Engineer: The target is a bacterial DUF4440 domain-containing protein: MNTSDLELAIAKEEKLLEAMQTNNIELLDRLLHDELLFHTPDGQTVTKAMDLNNYRSGHVNWRTLTPSDRMIHQIGDNIIVAVTVEIQGNYFGQEINGKFRYLRVWKQFHDDWKVIAGSVVVISST

The starting design is a 63-residue minibinder: SLSPEEAEEKLLDIISAFFGKAFILAVKFARGEISPEEAREERAELRARMRRQIREVREEAEQ

Backbone model:
């Protein structure tokens, strides 16, 4: 992966975290592919519509999202990102404070990149 | 009765809330705050509630 593609991937990842932290539904809608499938830590599959609806609901408040340990691999017109995110926030009335490890697949569509798949696991030790 | 659009919005709300609450249970279990049995029981309760709510919306939409 060349330097400009790496910088683009990091910029897209930062825009995604910004959209999550600010509940920016319009930006989330642009960054997420309509056919996205995402696995939660309990093995459930979430669609884009479900994910956006939760952000829209007012039940999601990610106060801080701090990425670390990022690994980025490009495979053709796909970029695979593994990243740890330390979260401080409130989610459906519960404080969610800790580390989560995301795996995301970004795919290029013409001049834009969208998340097409992902999963998250909980880091059980603090 | 509900319009098809209203029914879809209600169903999305119900299903999304289930996934949000189930995510919280998964976090609590991973942190050792609840037992495997407690996690299974609470998740089953959430799913049963979701299924009842879906059934109610579908019945209202078909009237």
């Amino acid at each position: 992966m060349n330097t400009s593609d790496l910088e683009l991937a990091i910029a897209k990842e930062e825009k995604l975290l910004e959209a999550m932290q600010t509940n920016n539904i319009e930006l989330l809608d642009r960054l997420l592919h309509d056919e996205l499938l995402f696995h939660t830590p309990d093995g459930q599959t979430v669609t884009k519509a479900m994910d956006l609806n939760n952000y829209r609901s007012g039940h999601v408040n990610w106060r801080t999202l701090t990425p670390s340990d990022r690994m980025i691999h490009q495979i053709g017109d796909n970029i695979i990102v593994a990243v740890t995110v330390e979260i401080q926030g409130n989610y459906f009335g519960q404080e969610i404070n800790g580390k989560f490890r995301y795996l995301r697949v970004w795919k290029q569509f013409h001049d834009d990149w969208k998340v097409i798949a992902g999963s998250v696991v909980v880091i059980s030790s603090t | 009765s509900l319009s098809p659009e209203e029914a879809e919005e209600k169903l999305l709300d119900i299903i999304s809330a289930f996934f949000g609450k189930a995510f919280i249970l998964a976090v609590k279990f991973a942190r050792g705050e609840i037992s495997p049995e407690e996690a299974r029981e609470e998740r089953a309760e959430l799913r049963a509630r979701m299924r009842r709510q879906i059934r109610e919306v579908r019945e209202e939409a078909e009237q």

How does it sit on the target?

Analyst: Every structure and outcome here is computed, with nothing measured in a lab. The binder's first helix makes most of the contact. Its Leu12, Asp13, Ile15 and Ser16 meet a target helix carrying Ala49, Met50, Asn53 and Asn54. Further along, its Phe23, Ile24 and Val27 cover a largely hydrophobic target patch around Pro41, Tyr91, Ile96 and Phe100. Arg43 reaches over from the binder's second helix.

Engineer: The first round gives the binder methionine in place of Phe19, arginine in place of Ala22 and histidine in place of Arg43. What happens?

Analyst: It ranks lower, so the start remains the working design. Originally, Phe19 rests on target Val46, Ala22 grazes target Asp42, and Arg43 forms a salt bridge with that aspartate. The variant cannot be placed reliably, so its contacts are unknown and no single edit takes the blame.

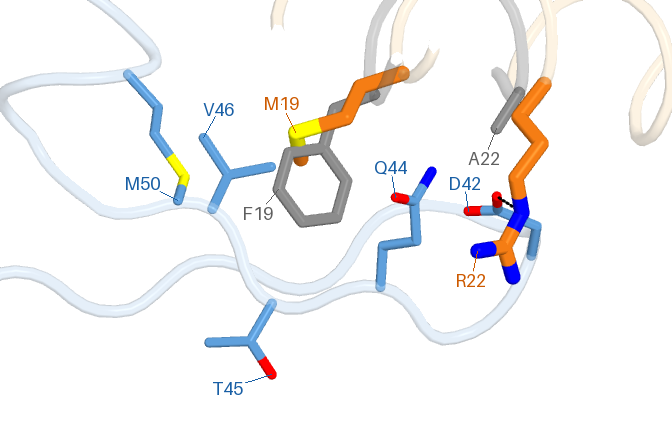
Methionine in place of Phe19 and arginine in place of Ala22 near target Asp42 and Val46, with old side chains gray, new ones orange and target residues blue. Throughout, dashed lines are the polar contacts of just the one model drawn; the text counts only contacts that most of the models share.

Engineer: What about alanine in place of Gly20, methionine in place of Ala22 and alanine in place of Arg31?

Analyst: The modelled interaction gets stronger, and all three enter the working design. Ala20 sits against target Tyr91 and Phe92, which glycine hardly reaches, and Met22 leans on target Asp42 as binder Ala26 eases off it. Position 31 trades a hydrogen bond to the target's Asn97 backbone for contact with its Ser125. Ala20 may fill a small gap and steady the helix, but the edits share the credit.

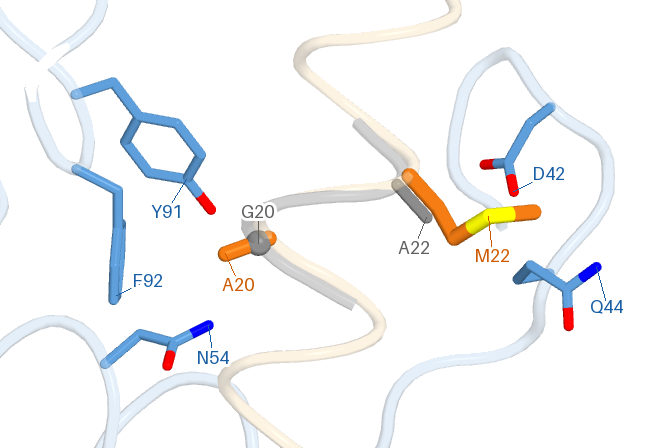
Alanine in place of Gly20 and methionine in place of Ala22, with target Asp42, Tyr91 and Phe92.

Engineer: And asparagine in place of Ser16, isoleucine in place of Ala20 and histidine in place of Lys28?

Analyst: That is predicted to bind far worse and is dropped. In the working design, Ser16 has a backbone hydrogen bond to target Asn54, while Lys28 only skims target Gln94. No dependable arrangement emerges for the variant. Branched isoleucine may be too bulky for the space beside the target's aromatic rings.

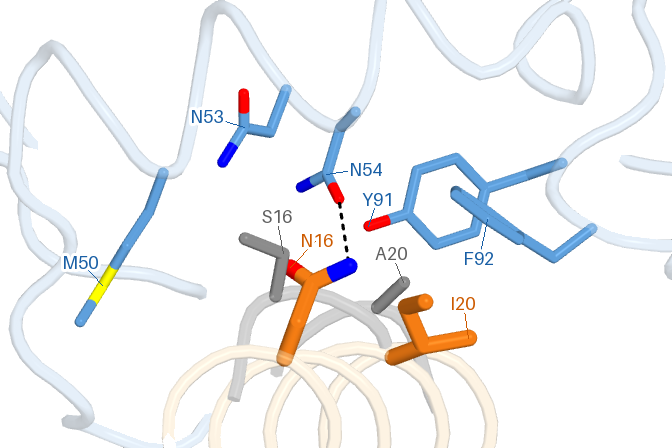
Isoleucine in place of Ala20 and asparagine in place of Ser16, with target Asn54, Tyr91 and Phe92.

Engineer: How does aspartate in place of Glu33 fare?

Analyst: It ranks about level and is not kept. This binder loop position keeps its negative charge and has no lasting target contact with either side chain. A backbone hydrogen bond appears between binder Val27 and target Ser125, without evident benefit.

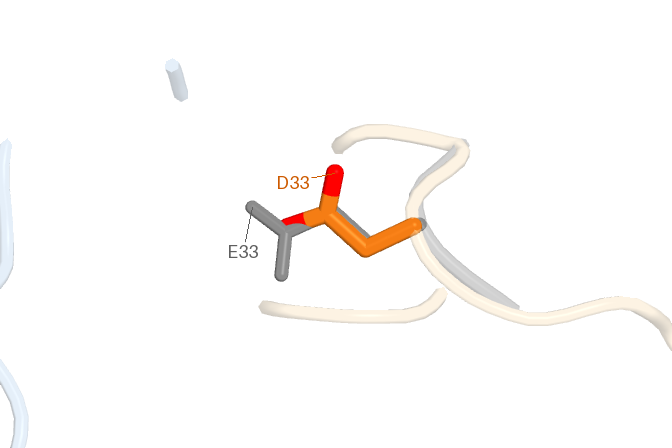
Aspartate in place of Glu33, with no target residue close enough to draw.

Engineer: Next is histidine in place of Leu12, leucine in place of Ala20 and leucine in place of Val27.

Analyst: This comes out far behind in the prediction, so the working design stands. Leu12 normally lies against target Ala49, Met50 and Asn53, and Val27 against target Ile96 and Phe100. The variant's placement is too uncertain to read. A more polar residue at 12 could spoil the packing, as could crowding at 20 or 27.

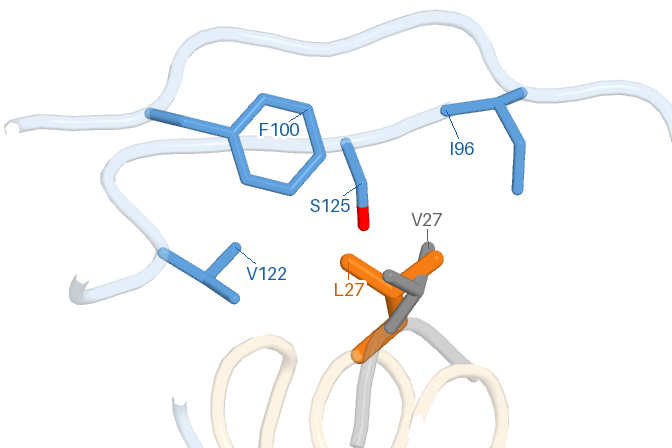
Leucine in place of Val27, with target Ile96, Phe100, Val122 and Ser125.

Engineer: What does threonine in place of Ala26 do?

Analyst: It is predicted to be tolerated, with no gain, so alanine stays. Threonine settles against target Pro41, which alanine only brushes here. Binder Val27 and Ala31 gain backbone hydrogen bonds to target Ser125, and Ala31 reaches target Thr126. Extra contacts need not mean a higher rank.

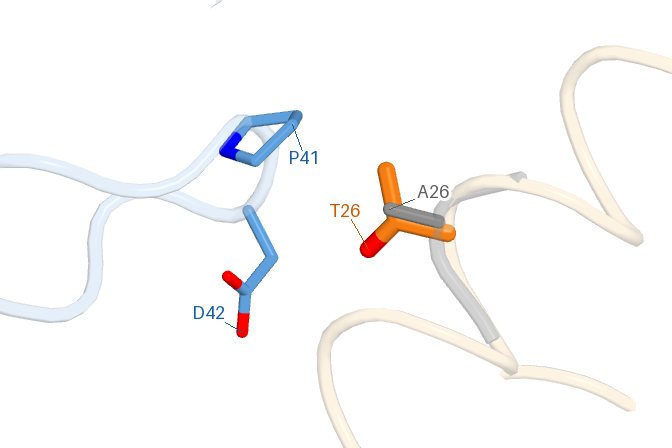
Threonine in place of Ala26, beside target Pro41 and Asp42.

Engineer: And threonine in place of Ala17?

Analyst: It ranks higher and joins the working design. Alanine just grazes target Asn54, while threonine grazes both that residue and Phe92. The gain belongs to this edit alone, though such faint contacts do not explain it.

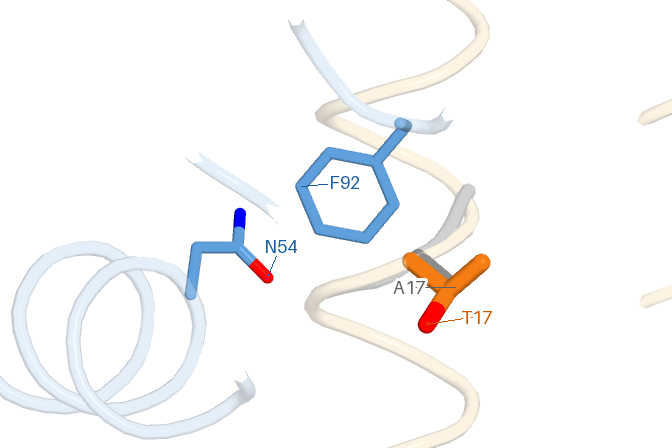
Threonine in place of Ala17, beside target Asn54 and Phe92.

Engineer: What comes of isoleucine in place of Leu11?

Analyst: The prediction hardly moves, and leucine remains. Although position 11 is on the binder's contacting helix, neither isomer engages the target steadily.

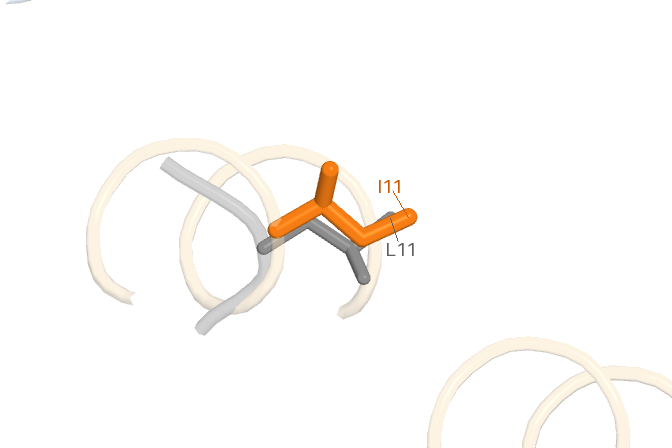
Isoleucine in place of Leu11, with no target residue within drawing range.

Engineer: This round has glycine in place of Ala20, leucine in place of Lys28 and lysine in place of Arg58.

Analyst: The modelled interaction gets weaker, and the edits are discarded. Glycine gives up alanine's close fit against target Tyr91 and Phe92. Position 28 still only skims target Gln94, and 58 stays out of the interface. The lost methyl group is therefore the likeliest cause, though it is not isolated.

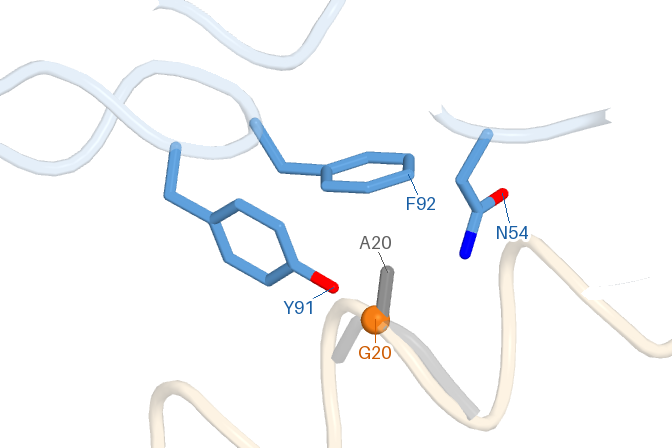
Glycine in place of Ala20, with target Asn54, Tyr91 and Phe92.

Engineer: What about threonine in place of Ala26, now with Thr17 present?

Analyst: Again it ranks about the same and is left out. Alanine now contacts target Pro41 and Asp42, whereas threonine keeps only Pro41. Binder Ala31 gains contacts with target Ser125 and Thr126, but binder Met22 loses Asp42, so the changes may cancel.

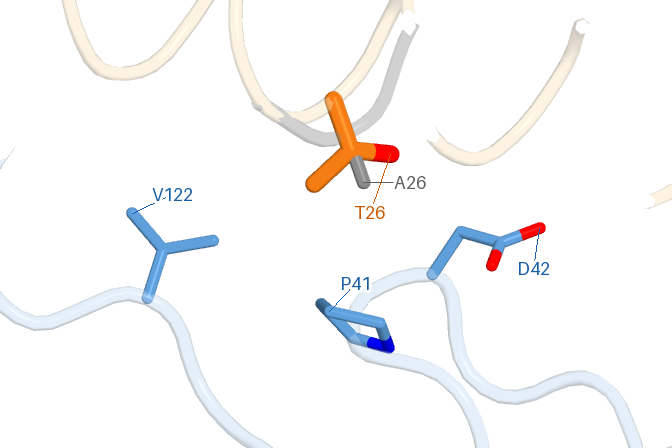
Threonine in place of Ala26, with target Pro41, Asp42 and Val122.

Engineer: Then phenylalanine in place of Leu12, lysine in place of Asp13 and methionine in place of Ala20?

Analyst: Together they are predicted to be very damaging, and none is retained. They alter Leu12's seat on the target helix, Asp13's hydrogen bond to target Asn53 and Ala20's aromatic contact, and no trustworthy complex results. Every enlargement of Ala20 so far accompanies a large drop, which suggests limited room, although other edits are always present.

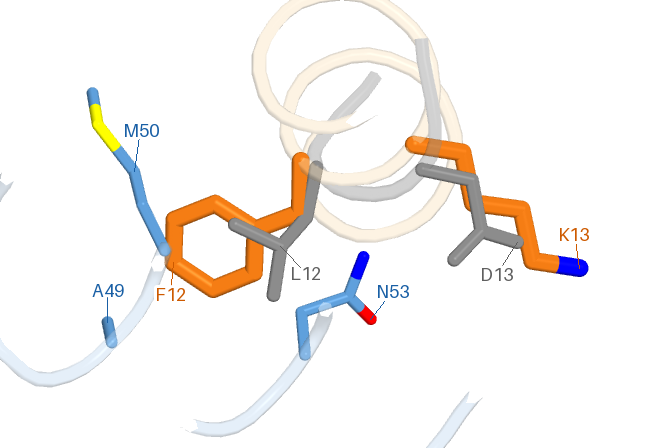
Phenylalanine in place of Leu12 and lysine in place of Asp13, with target Ala49, Met50 and Asn53.

Engineer: How about glutamine in place of Ala26?

Analyst: Predicted binding is about equal, so alanine stays. Both residues contact target Pro41 and Asp42, though with glutamine, binder Met22 slips off Asp42. This spot beside a target loop seems to accept larger polar side chains without rewarding them.

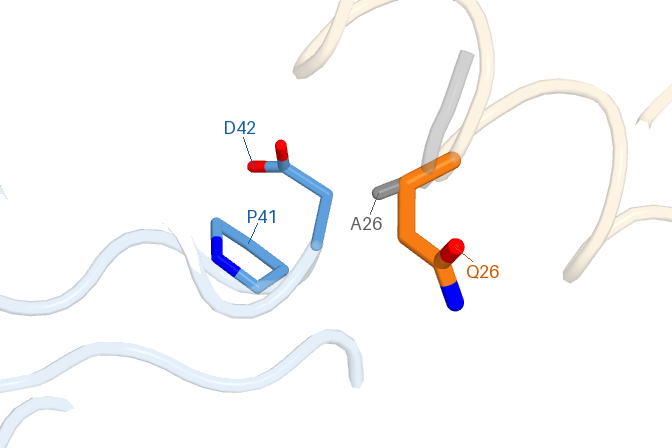
Glutamine in place of Ala26, beside target Pro41 and Asp42.

Engineer: And proline in place of Phe19?

Analyst: It comes out ahead in the prediction and is carried forward. Proline touches target Gln44, Val46 and Met50, as phenylalanine does by this stage, and binder Ala31 gains a backbone hydrogen bond to target Ser125. Proline lacks a backbone amide hydrogen and often bends or breaks helices. A slight bend might seat this one better, but that is inference.

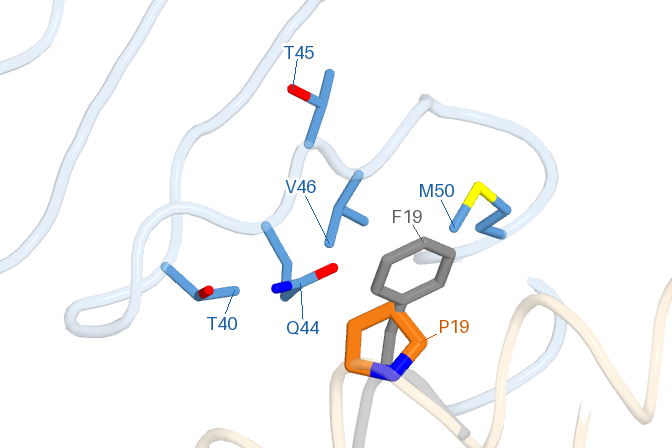
Proline in place of Phe19, with target Gln44, Val46 and Met50.

Engineer: What follows from lysine in place of Arg43?

Analyst: The rank is essentially unchanged, and arginine is kept. Its initial salt bridge to target Asp42 is already absent from the working design, and lysine finds no stable partner on the target either.

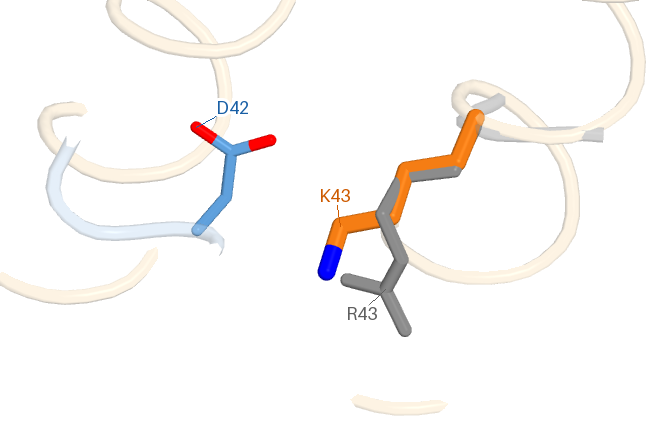
Lysine in place of Arg43, with target Asp42.

Engineer: Take aspartate in place of Glu33, lysine in place of Arg58 and glycine in place of Glu62.

Analyst: The set is predicted to be tolerated but is not adopted. These positions, in the binder's loop and second helix, have no persistent target contact before or after, which probably explains the indifference.

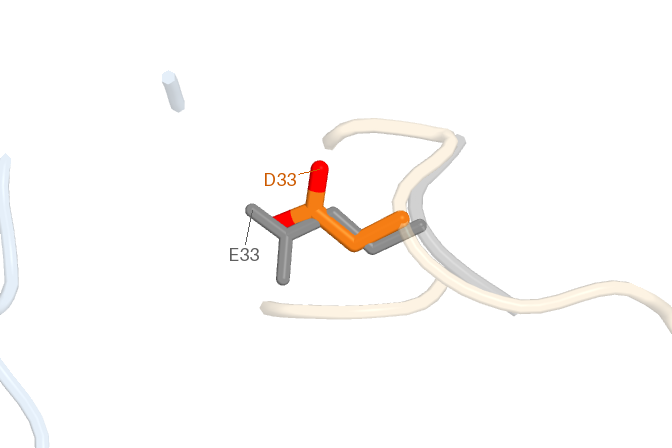
Aspartate in place of Glu33, with no target residue near enough to show.

Engineer: What about methionine in place of Thr17, histidine in place of Phe18 and threonine in place of Ile24?

Analyst: That design is predicted to bind worse and is set aside. Met17 gains packing against target Phe92, as does binder Lys28 against target Gln94. However, His18 scarcely reaches target Gln44, where Phe18 rests, and Thr24 keeps target Gln94 but loses Tyr91. Binder Val27 and Ala31 also lose their backbone bonds to target Ser125. Reduced hydrophobic contact at 18 and 24 may outweigh the gains.

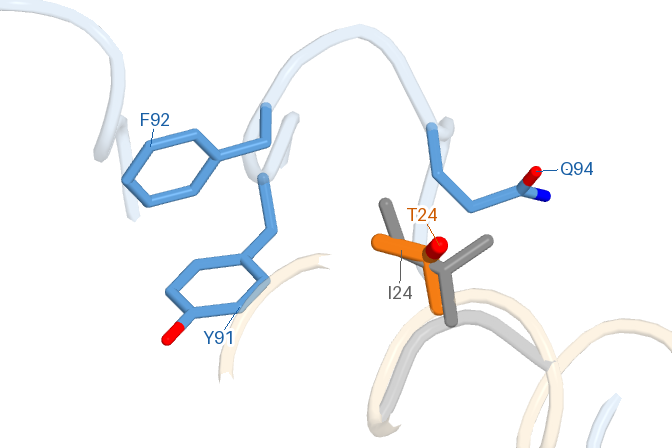
Threonine in place of Ile24, with target Tyr91, Phe92 and Gln94.

Engineer: And glutamine in place of Lys10?

Analyst: It comes out about even in the prediction, so lysine remains. Neither side chain holds a target contact, and the charge here appears dispensable.

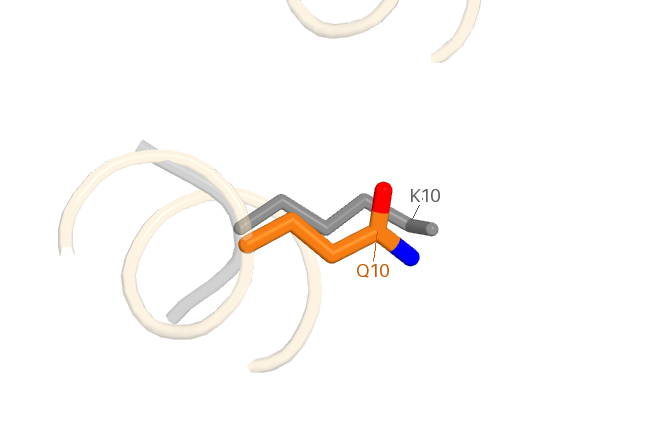
Glutamine in place of Lys10, with no target residue close enough to draw.

Engineer: How does isoleucine in place of Leu11 fare with Pro19 present?

Analyst: The modelled interaction is much the same, and the edit is not taken up. Both side chains still lack a steady hold on the target.

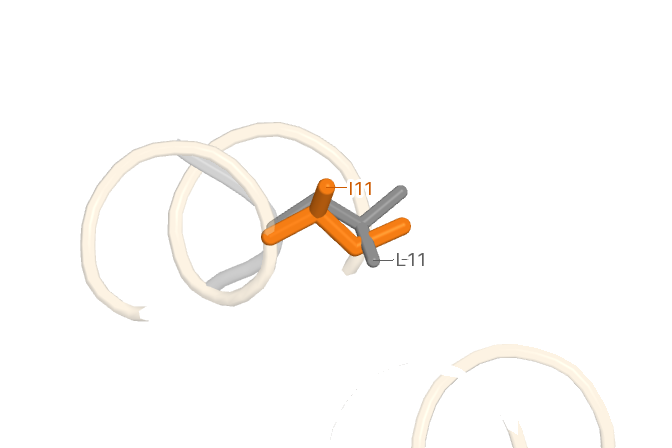
Isoleucine in place of Leu11, with no target residue near enough to show.

Engineer: Which design is best overall?

Analyst: The one carrying Thr17, Pro19, Ala20, Met22 and Ala31, which ranks far above the start and has a confidently predicted interface: SLSPEEAEEKLLDIISTFPAKMFILAVKFAAGEISPEEAREERAELRARMRRQIREVREEAEQ

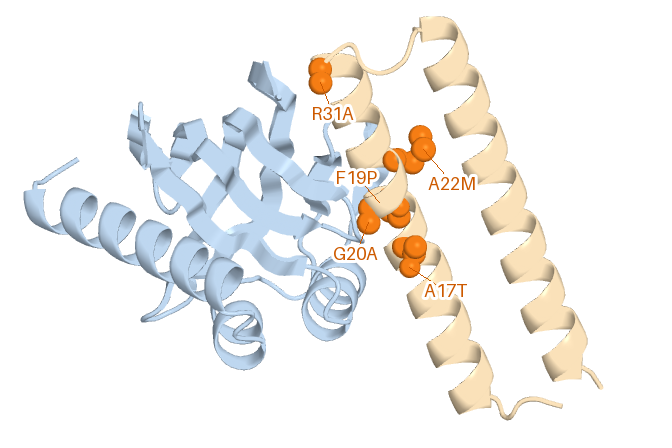
The whole final complex, with the target pale blue, the binder pale orange and side chains that differ from the start as orange spheres.

Engineer: So what does this target want from a binder?

Analyst: The predictions favor one helix with a mostly hydrophobic face. Binder Leu12, Ile15 and the small, polar Ser16 cover the target helix around Met50. Aromatic Phe23 and branched Ile24 and Val27 cover the target's Tyr91, Ile96 and Phe100, while binder Phe18 meets target Gln44. Support for these comes from contacts and combined edits, since none is changed alone.

Threonine at binder position 17 and proline at 19 are each favored individually. Alanine at 20, methionine at 22 and alanine at 31 are favored as a group, with Ala20 facing target Tyr91 and Phe92, and Ala31 lying against target Ser125.

Within combined edits, the predictions disfavor either glycine or a bulky residue at 20, replacing Leu12 with histidine or phenylalanine, and making 18 and 24 more polar. Position 26 accepts threonine or glutamine, and the edits away from the interface bring no predicted gain.